Fitting a helical minibinder to the loops of a restriction endonuclease

A surface made mostly of charged, polar loops poses an awkward chemical problem. Water already solvates it well, so a binder has to repay the cost of displacing that water with well-placed salt bridges, hydrogen bonds and nonpolar packing. The target here, a restriction endonuclease from Nitrobacteraceae (possibly one domain of it), offered such a site, with arginines, lysines and glutamates mixed among a few aromatic rings.

The target sequence was: MKYGSIEYQYAAPIARSLVEDAEFRRWVLSKSKFSSSSDARILHKEMQAYRKNPTAEWWRFYFTEGCRCLGCSGKETDILAMFEDDGGSRRFAIHFEIKQPKDKFKADGVQARGYPLRAECWVDKPPPKVLPHHDASTGIFFSEGKRAEYAPHLDNFQTKITFEEIEREFPHLAEWAR

The starting binder, 70 residues arranged in two helices, was: DELEEEYKEYSKALKSFLEGVSEVFDDVIDFLKKRSPKAAKEVEEAHYDFVDAIENAMIALEKYYFENSQ

Backbone model:
Amino acid sequence: MKYGSIEYQYAAPIARSLVEDAEFRRWVLSKSKFSSSSDARILHKEMQAYRKNPTAEWWRFYFTEGCRCLGCSGKETDILAMFEDDGGSRRFAIHFEIKQPKDKFKADGVQARGYPLRAECWVDKPPPKVLPHHDASTGIFFSEGKRAEYAPHLDNFQTKITFEEIEREFPHLAEWAR
Amino acid sequence: DELEEEYKEYSKALKSFLEGVSEVFDDVIDFLKKRSPKAAKEVEEAHYDFVDAIENAMIALEKYYFENSQ
């Protein structure tokens, strides 16, 4: 029996693997805006310590409370992951959307468009539970078979990774497939 | 089964509730920002406390489902 919702069953192994598997972390970062910092340290301990609610997992339950930037009012960042580059002088975040295989995007596009705006807004004015950071980007994890369906929304996510890519490159991390 | 369906329904309801109430908090904070920054900050802090309460409710519901769905 796998814990949690279908979305959680995809998100949790990914978030855990970003912490526990340096090769996976490097691979994800290499596909991002921060590819020159692909050896960056993940700040999960600092994020956990910075939260108001110590029972919530470090990556989870980042809602847009207090974000009043024009158009950045989204609902939830599915995984918020923060990193610190070599030398420890720059912190950056990636806001990841998880689209489990049966998920859809609403046609109005508000959810997807909210991600890049929220990423920029939280660099400028981080919410109280969000660790201050210098830069941010967006990413999405999704099913390859949904690529055409999601195409109108995918440009909002700088980093695009399919579950099938993870299953192929890191089969030991793809707990949802077993 | 019925437990999984109820879990999904209540989990979705809690997230919808959080989102709807947060819009009200945002509107109140916007109204207050230029009138009383101190009051705006107090409402903002209450908003974050509300979010924490909903997080705890979602975590508790998730644990119940896991413990009783084997």

All the structures and binding effects described here were computed, and none was measured. Each design made one substitution in the reference, meaning the best design up to that point, and a substitution was carried forward only if it ranked better.

Following D30S, predicted affinity for the target was maintained. Asp30, on the binder's first helix, had formed a salt bridge with the target's Arg68, whereas serine made no steady contact. Elsewhere, the binder's Gln70 gained packing against target Met1, and its Glu19 lost contact with target Lys75. The binder's Asp26 and Asp27 also paired with Arg68, which may have made this bridge dispensable. The starting design remained the reference.

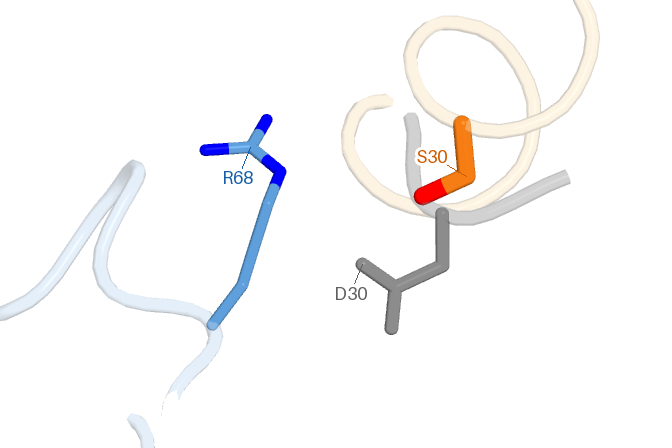
D30S is shown beside target Arg68, with the old side chain in gray, the new one in orange and the target in blue. Here and below, any dashes link polar atoms that lie close in one sampled model; the text counts only contacts that most of the models share.

Under E62Q, modelled affinity went down. Glu62, on the second helix, had formed a salt bridge with target Arg60, hydrogen-bonded to Tyr3 and rested against Tyr3 and Gly4. Glutamine keeps roughly the same shape without the charge, but this variant could not be placed on the target with confidence, so the cause remained uncertain.

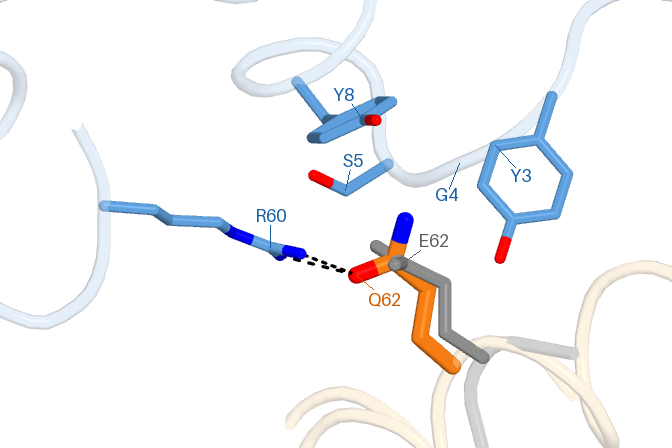
E62Q is shown with target Tyr3, Gly4, Ser5, Tyr8 and Arg60.

The predicted grip of the E62I variant neither tightened nor loosened. Isoleucine gave up the glutamate's contacts and lay against target Tyr8, while the binder's Glu4, Tyr7 and Lys8 all gained packing with target Ile6. The new packing plausibly offset the lost polar interactions, suggesting that a charge here was not essential. The reference kept Glu62.

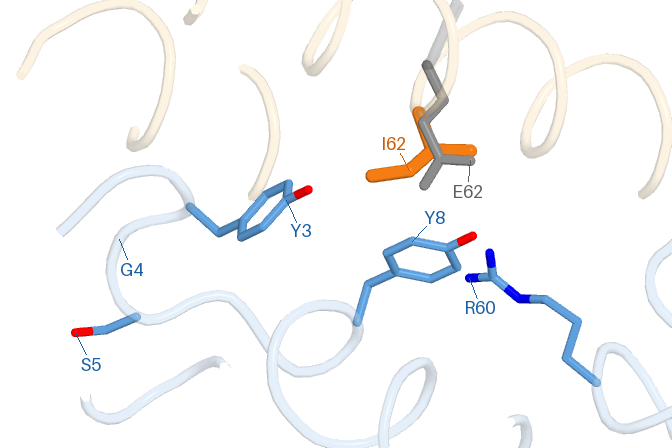
E62I is shown among target Tyr3, Gly4, Ser5, Tyr8 and Arg60.

Computed affinity was maintained following K33Y. Neither lysine nor tyrosine at this first-helix position touched the target consistently, so the aromatic ring apparently had nothing to bury itself against. The binder's Glu19 and Asp26 lost their packing with target Lys75 and Arg68, respectively, at no evident cost.

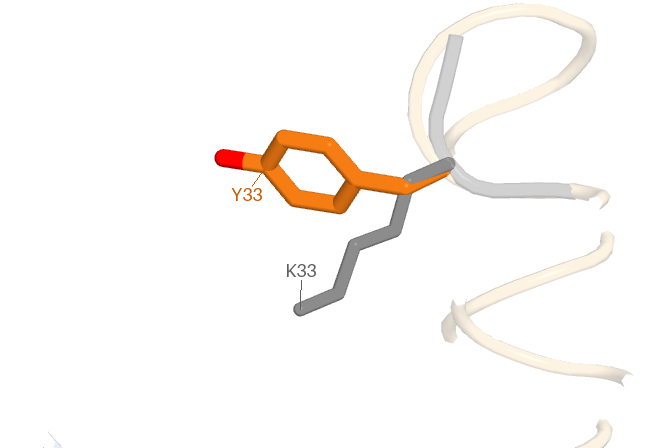
K33Y is shown with the old binder laid onto the new pose and no target residue near enough to draw.

Under D26T, expected affinity held steady. Asp26, on the first helix, had both leaned against target Arg68 and paired with its charge. Threonine kept the packing without the salt bridge, and the binder's Asp52 gained a bridge to target Lys129. The charge at position 26 therefore looked replaceable, though the reference stayed as it was.

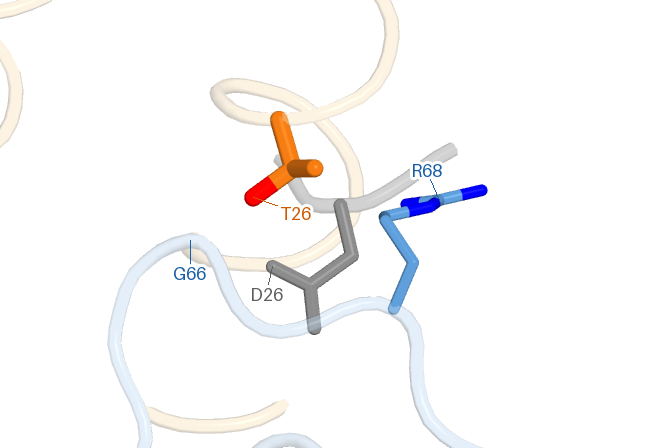
D26T is shown next to target Gly66 and Arg68.

The modelled grip of the D30W variant loosened. Tryptophan removed the aspartate that had paired with target Arg68, and no reliable pose emerged to show what took its place. Since serine had given up the same bridge without penalty, the bulk or hydrophobicity of the indole ring was a likelier cause than the missing charge.

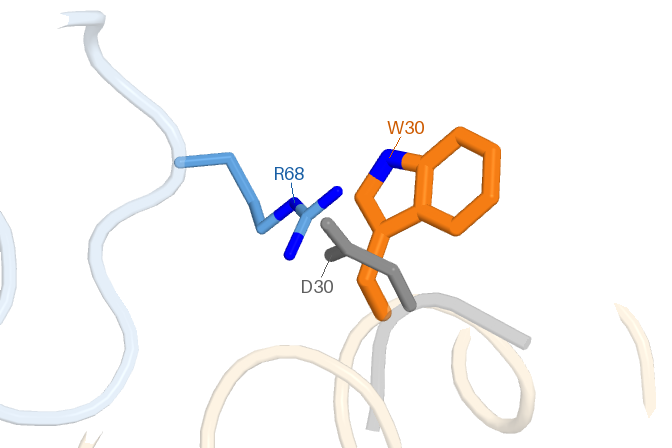
D30W is shown with target Arg68.

Following D26M, predicted affinity increased. The binder gave up Asp26's salt bridge and packing with target Arg68, and methionine settled against target Gly66. Glycine leaves its backbone exposed, and a long, flexible, nonpolar side chain can lie closely over it. Threonine had also removed the charge but brought no gain, so the benefit probably came from reaching this part of the loop. The Met26 design became the reference.

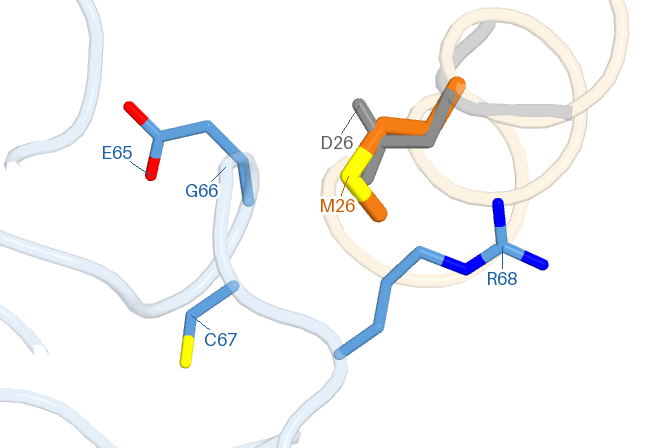
D26M is shown with target Glu65, Gly66, Cys67 and Arg68, with the old binder laid onto the new pose.

Under I59L, computed affinity held steady against this new reference. Ile59, on the second helix, had touched target Thr55, Ala56 and Phe61. Leucine, equal in size but differently branched, kept Thr55 and Phe61 and lost Ala56. Covering the aromatic ring with a nonpolar group seemed to matter more than the exact shape, and Ile59 stayed.

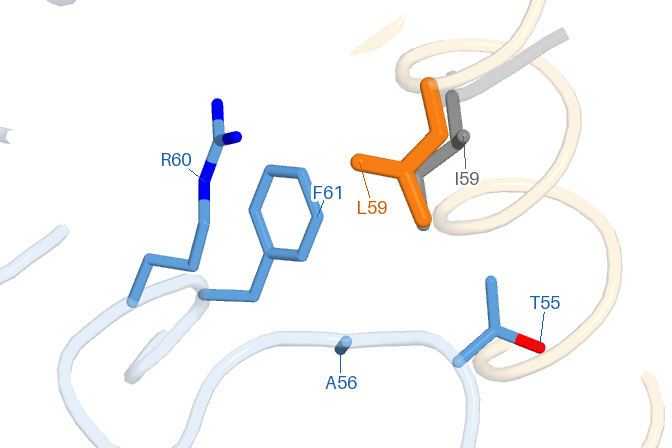
I59L is shown against target Thr55, Ala56, Arg60 and Phe61.

The grip of the E62W variant was predicted to loosen. Tryptophan traded the bridge to target Arg60 and the contacts with Tyr3 and Gly4 for packing against Tyr8, Arg60 and Phe61, and the binder shifted. Its Asp52 lost packing and its Glu55 a hydrogen bond with target Asn53, while its Ile59 left target Thr55. New contacts from binder Glu55 to target Lys129 and from binder Gln70 to target Tyr3 evidently did not compensate. Given that isoleucine had been tolerated, the large ring may have found room only by disturbing the rest of the helix.

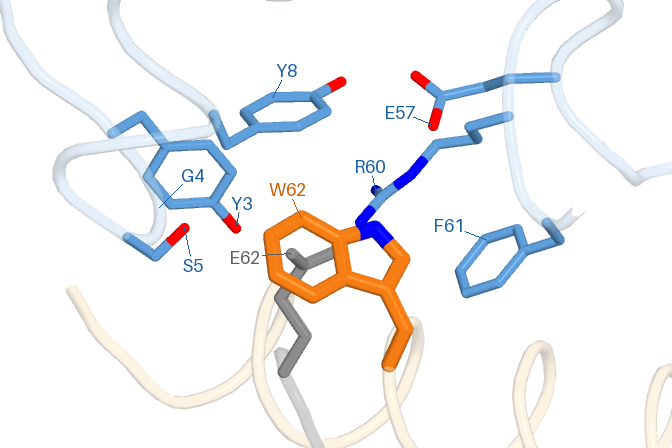
E62W is shown with target residues including Tyr3, Tyr8, Arg60 and Phe61.

Following E55I, modelled affinity was maintained. Glu55, on the second helix, had bridged to target Arg51 and Lys129, hydrogen-bonded to Asn53 and touched Phe61. Isoleucine kept only the Phe61 contact. However, the binder's Asp52 exchanged its packing against Asn53 for a hydrogen bond and picked up a bridge to Lys129, while its Ser22 lost touch with target Glu65. A neighbouring acid thus appeared to take over part of the job. The reference retained Glu55.

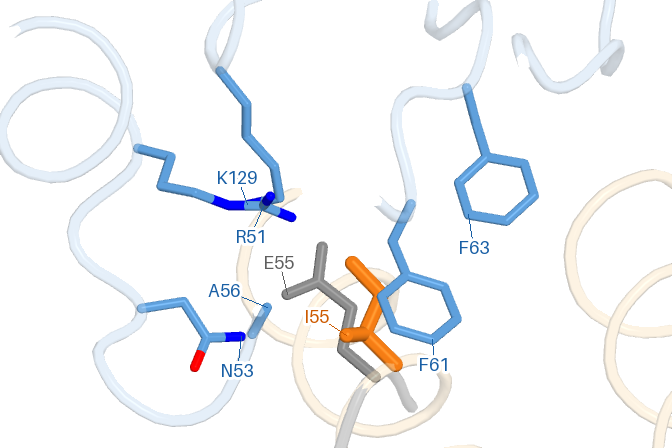
E55I is shown with target Arg51, Asn53, Ala56, Phe61, Phe63 and Lys129.

Under D27Y, predicted affinity went down. Asp27, on the first helix, had paired with target Arg68, and tyrosine found no lasting partner. The binder's Lys15 and Met58 also lost packing with target Phe63, and its Ser22 with target Glu65, although its Asp52 gained the bridge to target Lys129. Either the missing charge or the poorer packing along the loop could have been responsible.

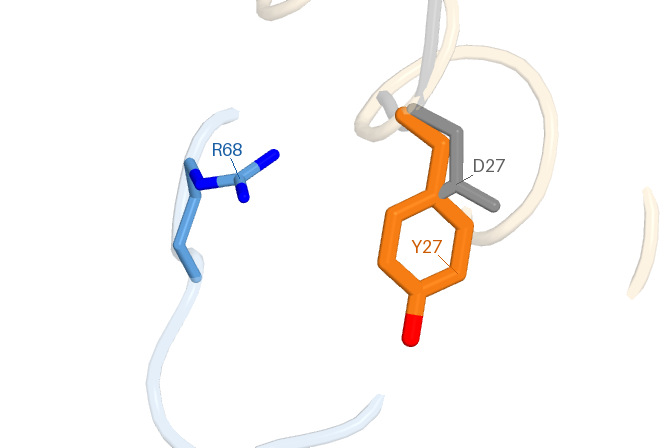
D27Y is shown near target Arg68, with the old binder laid onto the new pose.

The computed grip of the Q70M variant loosened. Gln70, in the binder's C-terminal tail, had rested against target Met1, which the new methionine only grazed. The binder's Phe66 gained a contact with target Gly4. Leaving a nonpolar side chain with little to cover may have been unfavourable, but these small changes did not clearly explain the result.

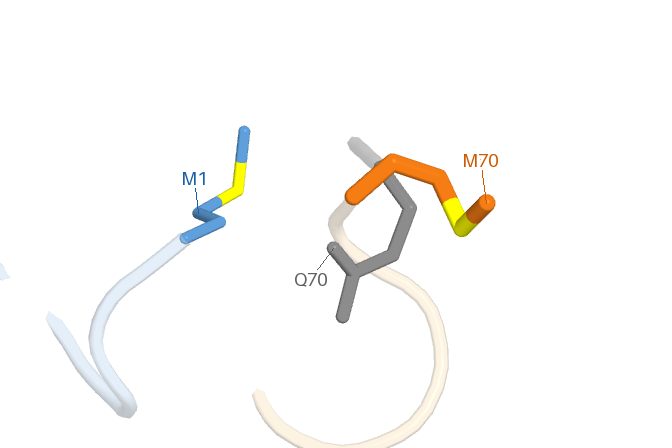
Q70M is shown beside target Met1.

Following F66L, expected affinity increased. Phe66, near the end of the second helix, had lain against Met1, Lys2 and Tyr3 at the target's N-terminus. Leucine instead met target Ile6 and the helical residues Tyr8 and Gln9. Further along the interface, target Lys52 gained a salt bridge from binder Asp49 and packing from binder Asp52. The smaller side chain may have fitted a better-ordered surface than the chain end could offer. Leu66 joined Met26 in the reference.

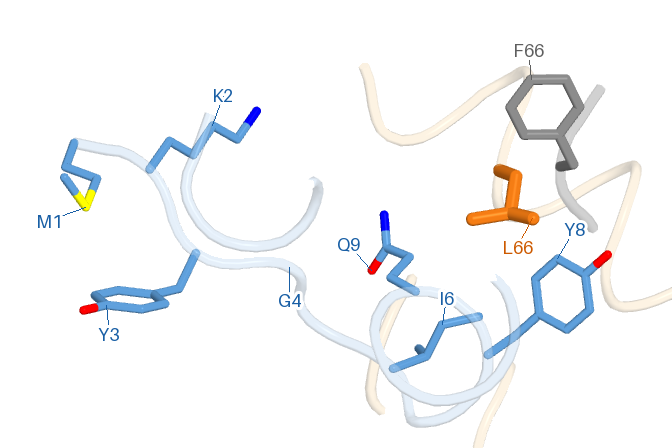
F66L is shown with target residues including Met1, Lys2, Tyr3, Ile6, Tyr8 and Gln9.

Under E19F, modelled affinity went up. In the reference, Glu19 on the first helix had touched only target Gly74 and formed no salt bridge. Phenylalanine kept that contact and added target Phe63 and Lys75. An aromatic ring, an exposed glycine backbone and a lysine's hydrocarbon stem can together make a nonpolar patch, which probably suited phenylalanine better than a carboxylate. The binder's Met58 lost contact with Phe63 and its Asp52 with target Lys52, but Phe19 was carried forward.

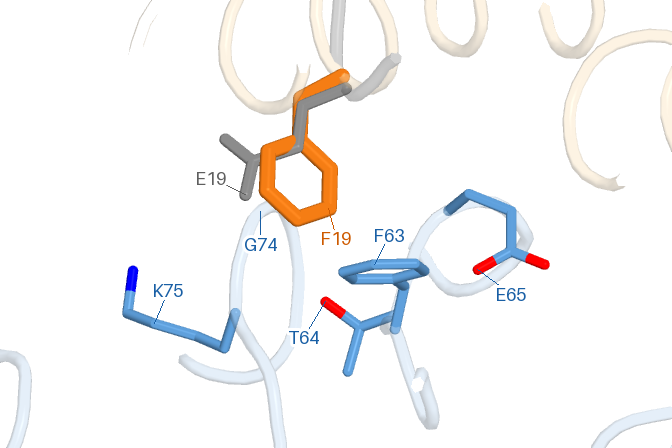
E19F is shown with target Phe63, Thr64, Glu65, Gly74 and Lys75.

When I59L was made in this updated reference, the predicted grip neither tightened nor loosened. Both isoleucine and leucine touched target Thr55 and Phe61, in keeping with their earlier equivalence, and Ile59 was kept.

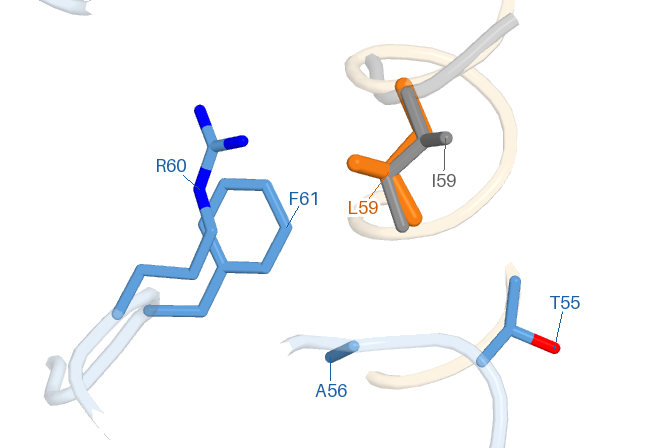
I59L is shown in the updated binder with target Thr55, Ala56, Arg60 and Phe61.

The best design overall combined E19F, D26M and F66L. It ranked far above the starting design in predicted binding, and its interface was modelled with confidence.

Its sequence was: DELEEEYKEYSKALKSFLFGVSEVFMDVIDFLKKRSPKAAKEVEEAHYDFVDAIENAMIALEKYYLENSQ

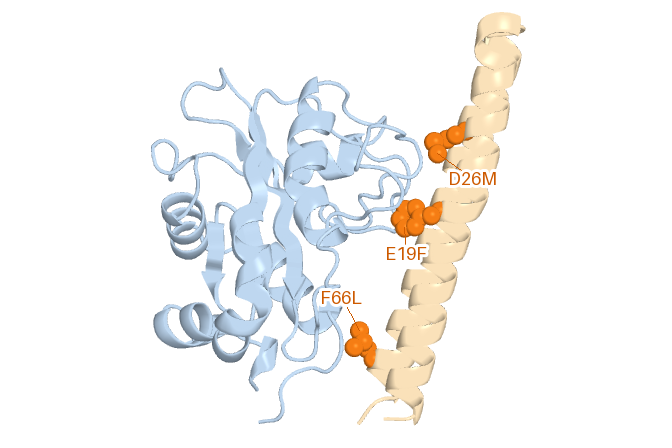
The whole final complex is shown with the target in pale blue, the binder in pale orange and the side chains that differ from the start as orange spheres.

For this target, the predictions favoured well-fitted nonpolar side chains set among complementary charges. On the binder's first helix, that meant an aromatic ring at position 19 against target Phe63, Gly74 and Lys75, and a long, flexible side chain at 26 over target Gly66. They also favoured keeping the acid at 27 for target Arg68. Binder Glu23 and Asp30 paired with that same arginine, and binder Lys15 with target Glu76, though positions 15 and 23 were never varied.

On the second helix, the predictions favoured leucine at 66 against target Ile6, Tyr8 and Gln9. They accepted isoleucine or leucine at 59 over target Phe61, and glutamate or isoleucine at 55 and 62, each tested separately. The choices to avoid were tyrosine at 27, tryptophan at 30 or 62, glutamine at 62 and methionine at 70. Added hydrophobicity was predicted to help only where the side chain had a target surface to lie against and room to fit.